Engineer: The binder covers a largely loop-built surface of a DUF4303 domain-containing protein from Neisseriaceae, where aromatic side chains lie among acidic ones.

Target: MPQPDWQYIENIAYQIIVDAVHHIHRQHPRQTVYAAIFHNFYCDNAHLYFPSLSVGTEELLTRVVEKYQSEYGSAESRSELEQSLRWSGADLAEYLFDSGAAGNAAAQSVQAAVCQETDWDDLYDRFRQCFPRACRRATEDLLRAKLVAPDFIAVACDEDEELIAPSLTPEQLQRHFPEFV

Starting 73-residue minibinder: MNYYVYAKVKLLMIIYLKIQSGSLDEESRKKFIEMLLEEIRDILEDYNINKTINEKMAEELEEMIEELEELLK

Analyst: Its first helix runs past target Phe41, Ala90 and Asp98, its second meets His47, and its third rests against Tyr72. All structures and binding outcomes here are computed, not measured.

Engineer: The first trial combines K10G, I14S and K31Y. Lys10 and Lys31 pair with target Asp91 and Asp44; Ile14 packs against target His39 and Ala90. What is the impact?

Analyst: Negligible, the prediction says, so the starting design remains the running best. Both salt bridges go, while Ser14 keeps target His39 and Tyr31 keeps His47. The contacts don't explain why the losses cost so little.

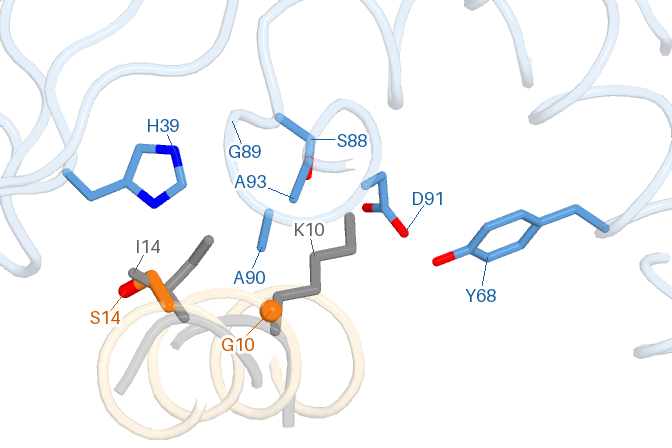
K10G and I14S near target His39, Ala90 and Asp91, with old side chains gray, new ones orange and target residues blue. Dashes in these pictures mark polar contacts in a single prediction; the description keeps to bonds found in a majority of the models.

Engineer: Tyr3 hydrogen-bonds to target Glu76, Ile15 touches target Phe41, and Ser28 grazes target His47. How does binding shift with Y3L, I15V and S28E?

Analyst: Downward, as modelled. No reliable bound arrangement emerges, so the cause stays open.

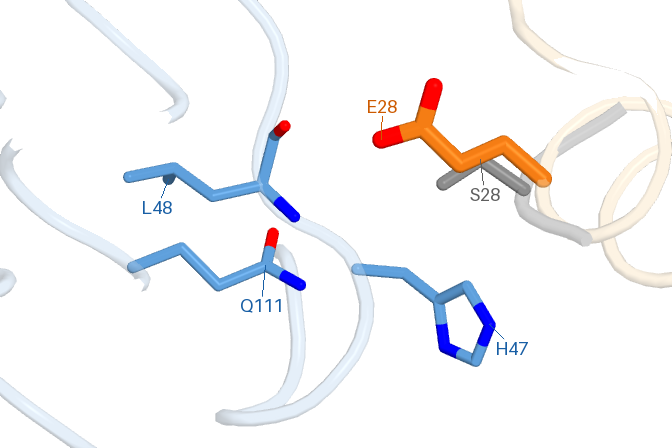
S28E near target His47 and Gln111.

Engineer: Tyr6, Asp25 and Asn54 hydrogen-bond to target Tyr68, Gln108 and Tyr72, respectively. What do Y6W, D25S and N54Q do?

Analyst: They erode predicted binding. The binder's placement is too uncertain to reveal new contacts or single out a mutation.

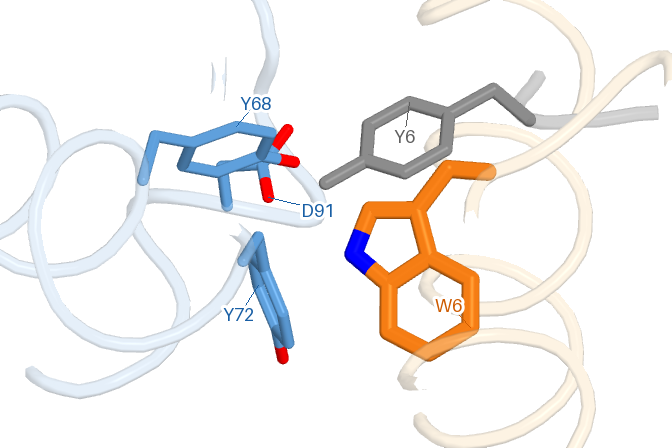
Y6W near target Tyr68, Tyr72 and Asp91.

Engineer: Would K18W with S28Q tighten or loosen the grip? Ser28 makes little contact; Lys18 touches target Tyr49, the Phe50 backbone and Asp98.

Analyst: Loosen it, in the prediction, with no dependable complex. Tryptophan cannot reproduce lysine's salt bridge, which may contribute.

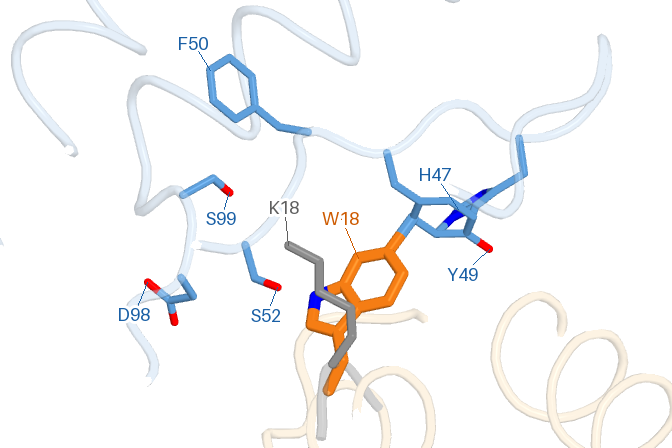
K18W near target Tyr49, Phe50 and Asp98.

Engineer: Leu11 lies against target Phe41, and loop residue Asn54 bonds to target Tyr72's backbone. Do L11F and N54P help or harm?

Analyst: They help predicted binding and enter the running best. Phe11 touches target Glu159 as well as Phe41, while Pro54 rests on Tyr72 without the hydrogen bond. Broader packing or a stiffer loop could be responsible.

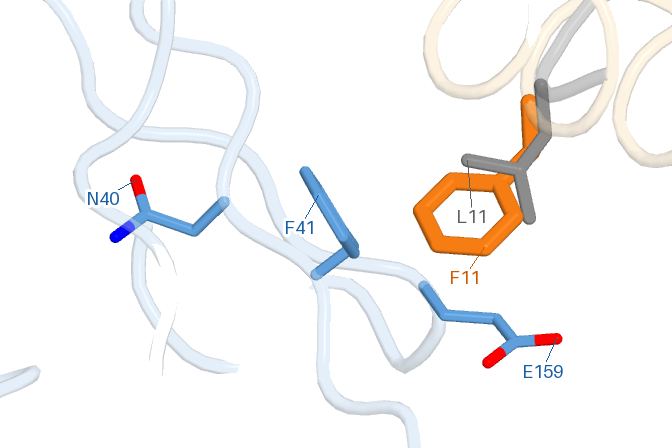
L11F near target Phe41 and Glu159.

Engineer: Ala7 has no steady partner, and Lys31 pairs with target Asp44. How would you describe the impact of A7K and K31H?

Analyst: Positive, most likely, and both carry forward. Lys7 forms a salt bridge with target Glu161; His31 trades its predecessor's bridge for packing against target His47. Either may drive the predicted gain.

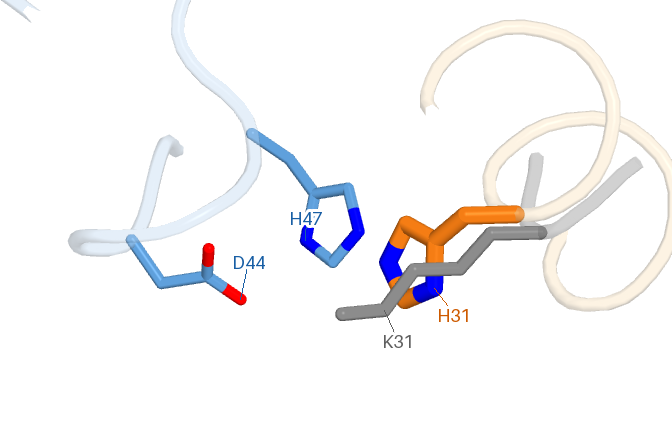
K31H near target Asp44 and His47.

Engineer: Ser21 hydrogen-bonds to target Asp98. Glu60 engages target Lys67 and Tyr72, though close to Glu71's like charge. How does binding shift with S21H and E60L?

Analyst: Sharply downward, as computed. Neither new residue holds a steady contact, and binder Ser23 also loses target Asp98. The lost polar bonds probably outweigh any relief from repulsion.

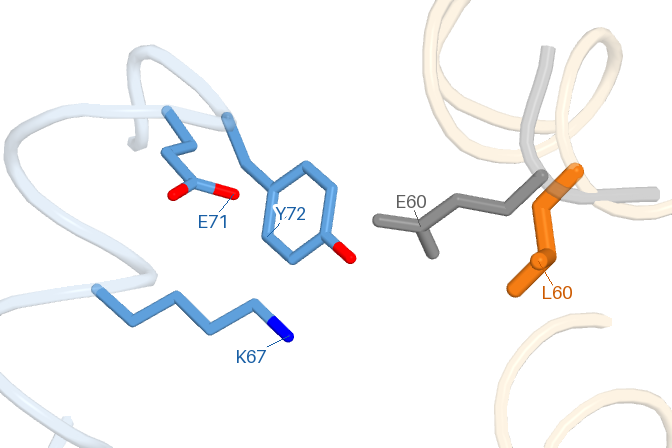
E60L near target Lys67, Glu71 and Tyr72.

Engineer: What about Y6V, F11M and I14L? Tyr6 bonds to target Tyr68, Phe11 covers target Phe41 and Glu159, and Ile14 meets target His39 and Ala90.

Analyst: They boost predicted binding and join the running best. Val6 scarcely reaches target Tyr68, but Met11 adds Tyr42, and Leu14 adds Phe41 and Gly89. These nonpolar shapes may fit the aromatic patch more closely.

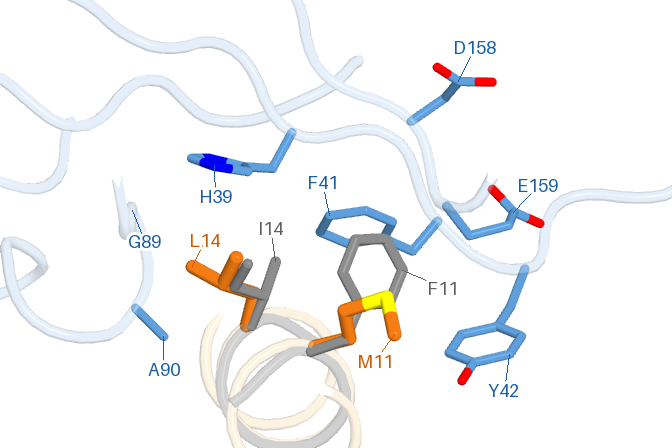
I14L and F11M near target His39, Phe41 and Tyr42.

Engineer: Lys10 pairs with target Asp91, Ser21 bonds to target Asp98, and His31 leans on target His47. Would K10N, S21A and H31S tighten or loosen the grip?

Analyst: Loosen it, by prediction. Asn10 and Ser31 hydrogen-bond to the same partners, but Ala21 cannot, and binder Lys7 loses target Glu161. Several losses could share the blame.

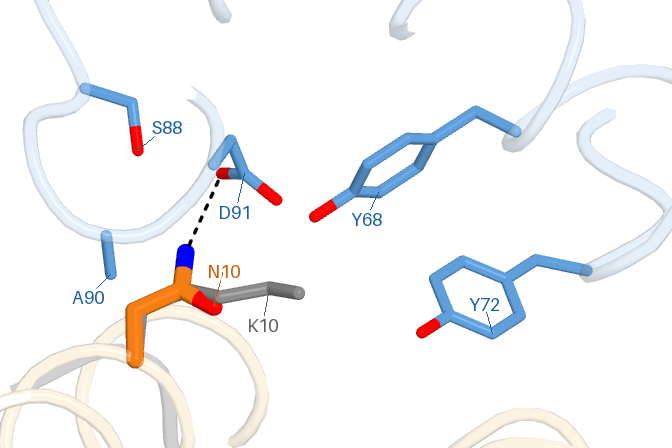
K10N near target Ser88, Ala90 and Asp91.

Engineer: Lys18 and Ser23 both engage target Asp98, with Lys18 also contacting Tyr49, Phe50 and Ser99. Do K18S and S23R help or harm?

Analyst: They harm predicted binding badly. Arg23 forms a salt bridge with target Asp98, but Ser18 only brushes Ser52. A relocated positive charge apparently cannot replace lysine's whole network.

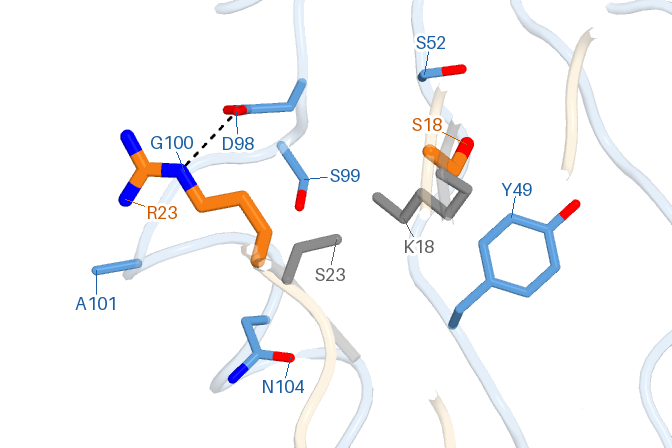
K18S and S23R near target Tyr49, Asp98 and Ser99.

Engineer: Lys10 contacts target Ala90 and Asp91; Ile15 now touches target Tyr42. What is the impact of K10M with I15F?

Analyst: Negative, according to the prediction. Phe15 reaches target Phe41, Tyr42 and Tyr49, while Met10 keeps the packing without the salt bridge. Extra aromatic contact may not repay leaving target Asp91 without that polar partner.

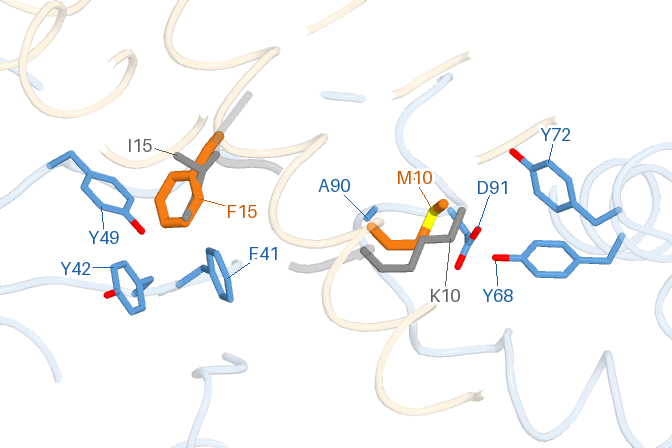
K10M and I15F near target Phe41, Tyr49 and Asp91.

Engineer: Lys10 and Lys18 pair with target Asp91 and Asp98. Where does binding go with K10P and K18R?

Analyst: Steeply downward, as modelled. Pro10 makes only glancing contacts, and Arg18 retains just the bond to target Phe50's backbone. Proline may distort the first helix, and arginine's bulkier tip may fit poorly despite its charge.

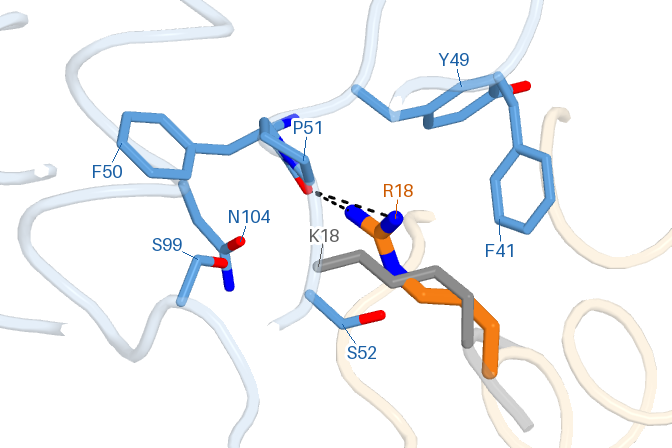
K18R near target Tyr49, Phe50 and Ser99.

Engineer: Leu14 nestles among target His39, Phe41, Gly89 and Ala90; Met35 touches target Tyr42. How do L14F and M35L change binding?

Analyst: They erode it, computationally. Phe14 keeps the same neighbours, while Leu35 has no steady contact. Crowding at 14 or shorter reach at 35 might explain it.

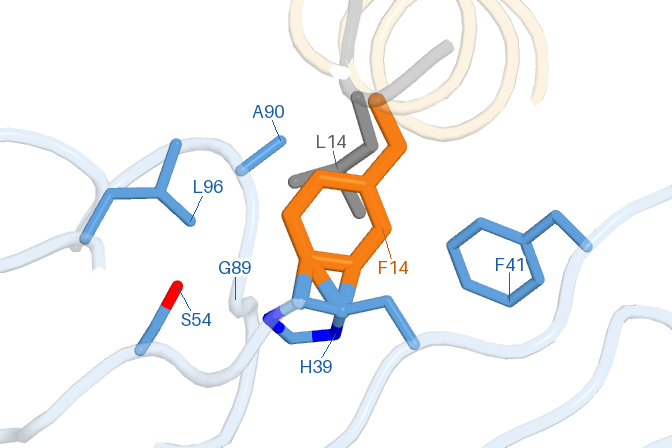
L14F near target His39, Phe41 and Ala90.

Engineer: Val6 grazes target Tyr68, and Lys10 pairs with target Asp91. Would V6H with K10N tighten or loosen the grip?

Analyst: Tighten it, the prediction says, giving a new running best. His6 hydrogen-bonds to target Tyr68 and Asp91, and Asn10 to Ser88 and Asp91. This network plausibly replaces the salt bridge. K10N fared worse in different company, so it cannot take sole credit.

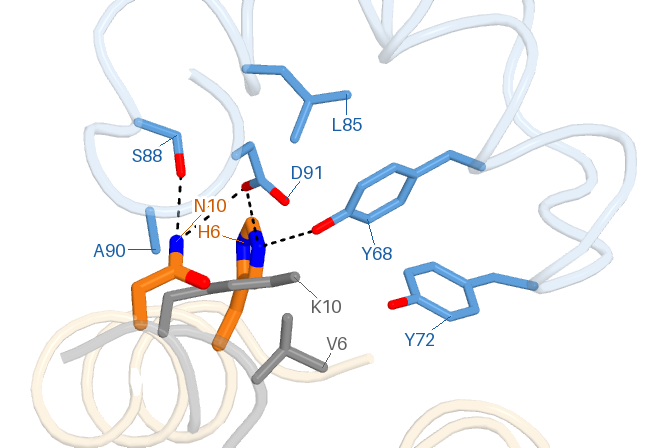
K10N and V6H near target Tyr68, Ser88 and Asp91.

Engineer: Glu27 bonds to target His47; His31 packs there and now bonds to target Asp44. Do E27D and H31T help or harm?

Analyst: They harm predicted binding. Both new residues hydrogen-bond to target His47, but the Asp44 bond and packing on Cys43 disappear. Threonine may be too short to span both partners.

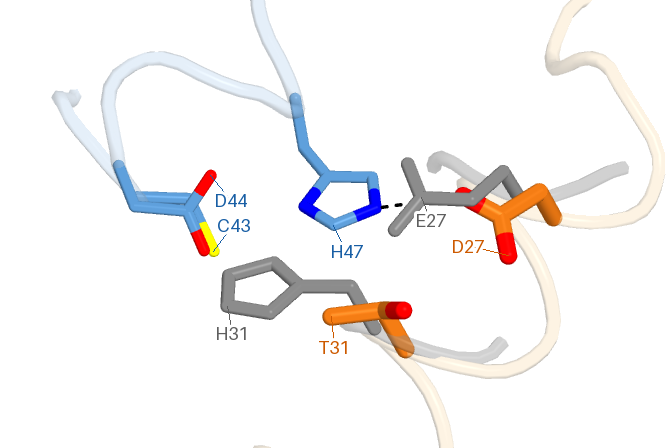
H31T and E27D near target Cys43, Asp44 and His47.

Engineer: What is the impact of H31T with E39R? His31 links target Asp44 and His47, while binder Glu39 has no steady contact.

Analyst: Negative, as computed. Arg39 gains a salt bridge with target Glu159, yet Thr31 misses Asp44, and binder His6 and Leu14 lose some packing. The new bridge seems insufficient compensation.

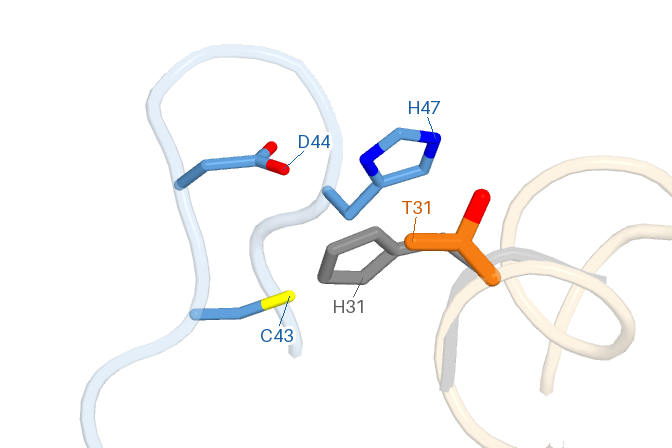
H31T near target Cys43, Asp44 and His47.

Engineer: And how does binding shift with H31T and F32L? Beside His31, Phe32 packs against target Tyr42, His47 and Tyr49.

Analyst: Downward, in the prediction. Leu32 contacts target Phe41, Cys43 and Tyr49, and Thr31 again misses Asp44. All three threonine variants fare worse, which implicates H31T, although it never appears alone.

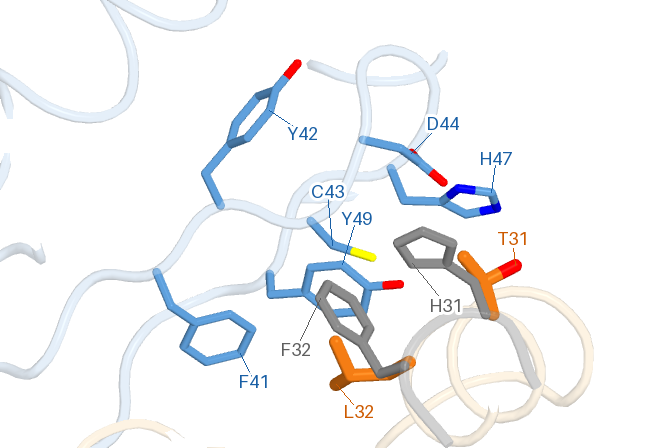
F32L and H31T near target Tyr42, Asp44, His47 and Tyr49.

Engineer: Which design is best overall?

Analyst: The one carrying Y6H, A7K, K10N, L11M, I14L, K31H and N54P. It is predicted to bind far better than the start, with a confidently modelled interface.

Its sequence: MNYYVHKKVNMLMLIYLKIQSGSLDEESRKHFIEMLLEEIRDILEDYNINKTIPEKMAEELEEMIEELEELLK

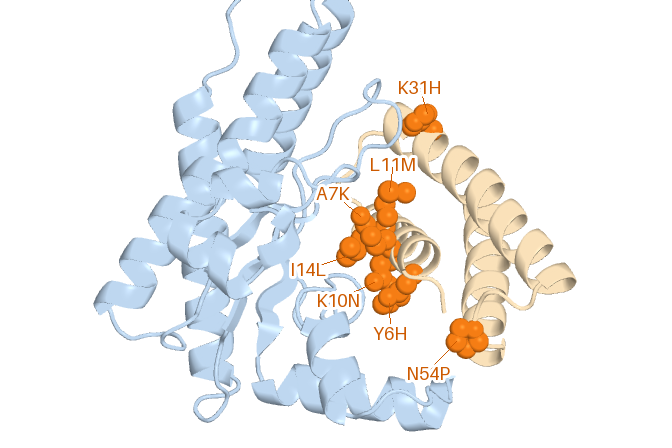
The whole final complex, with the target pale blue, the binder pale orange and side chains that differ from the start as orange spheres.

Engineer: What does this target want from a binder?

Analyst: The predictions favor nonpolar packing around target Phe41, supplied by binder Met11, Leu14 and Ile15, with aromatic Phe32 against target Tyr49. The target's acids suit well-placed polar partners: Lys7 for Glu161, His6 and Asn10 for Asp91, His31 for Asp44, and Lys18, Ser21 and Ser23 for Asp98. Binder Pro54, Met57 and Glu60 hold target Tyr72.

They disfavor replacing Lys18, even with arginine, putting proline at 10, shortening His31, or stripping the polar groups from 21 and 60. Since the mutations come in groups, these preferences are inferences, and extra contacts alone do not ensure better predicted binding.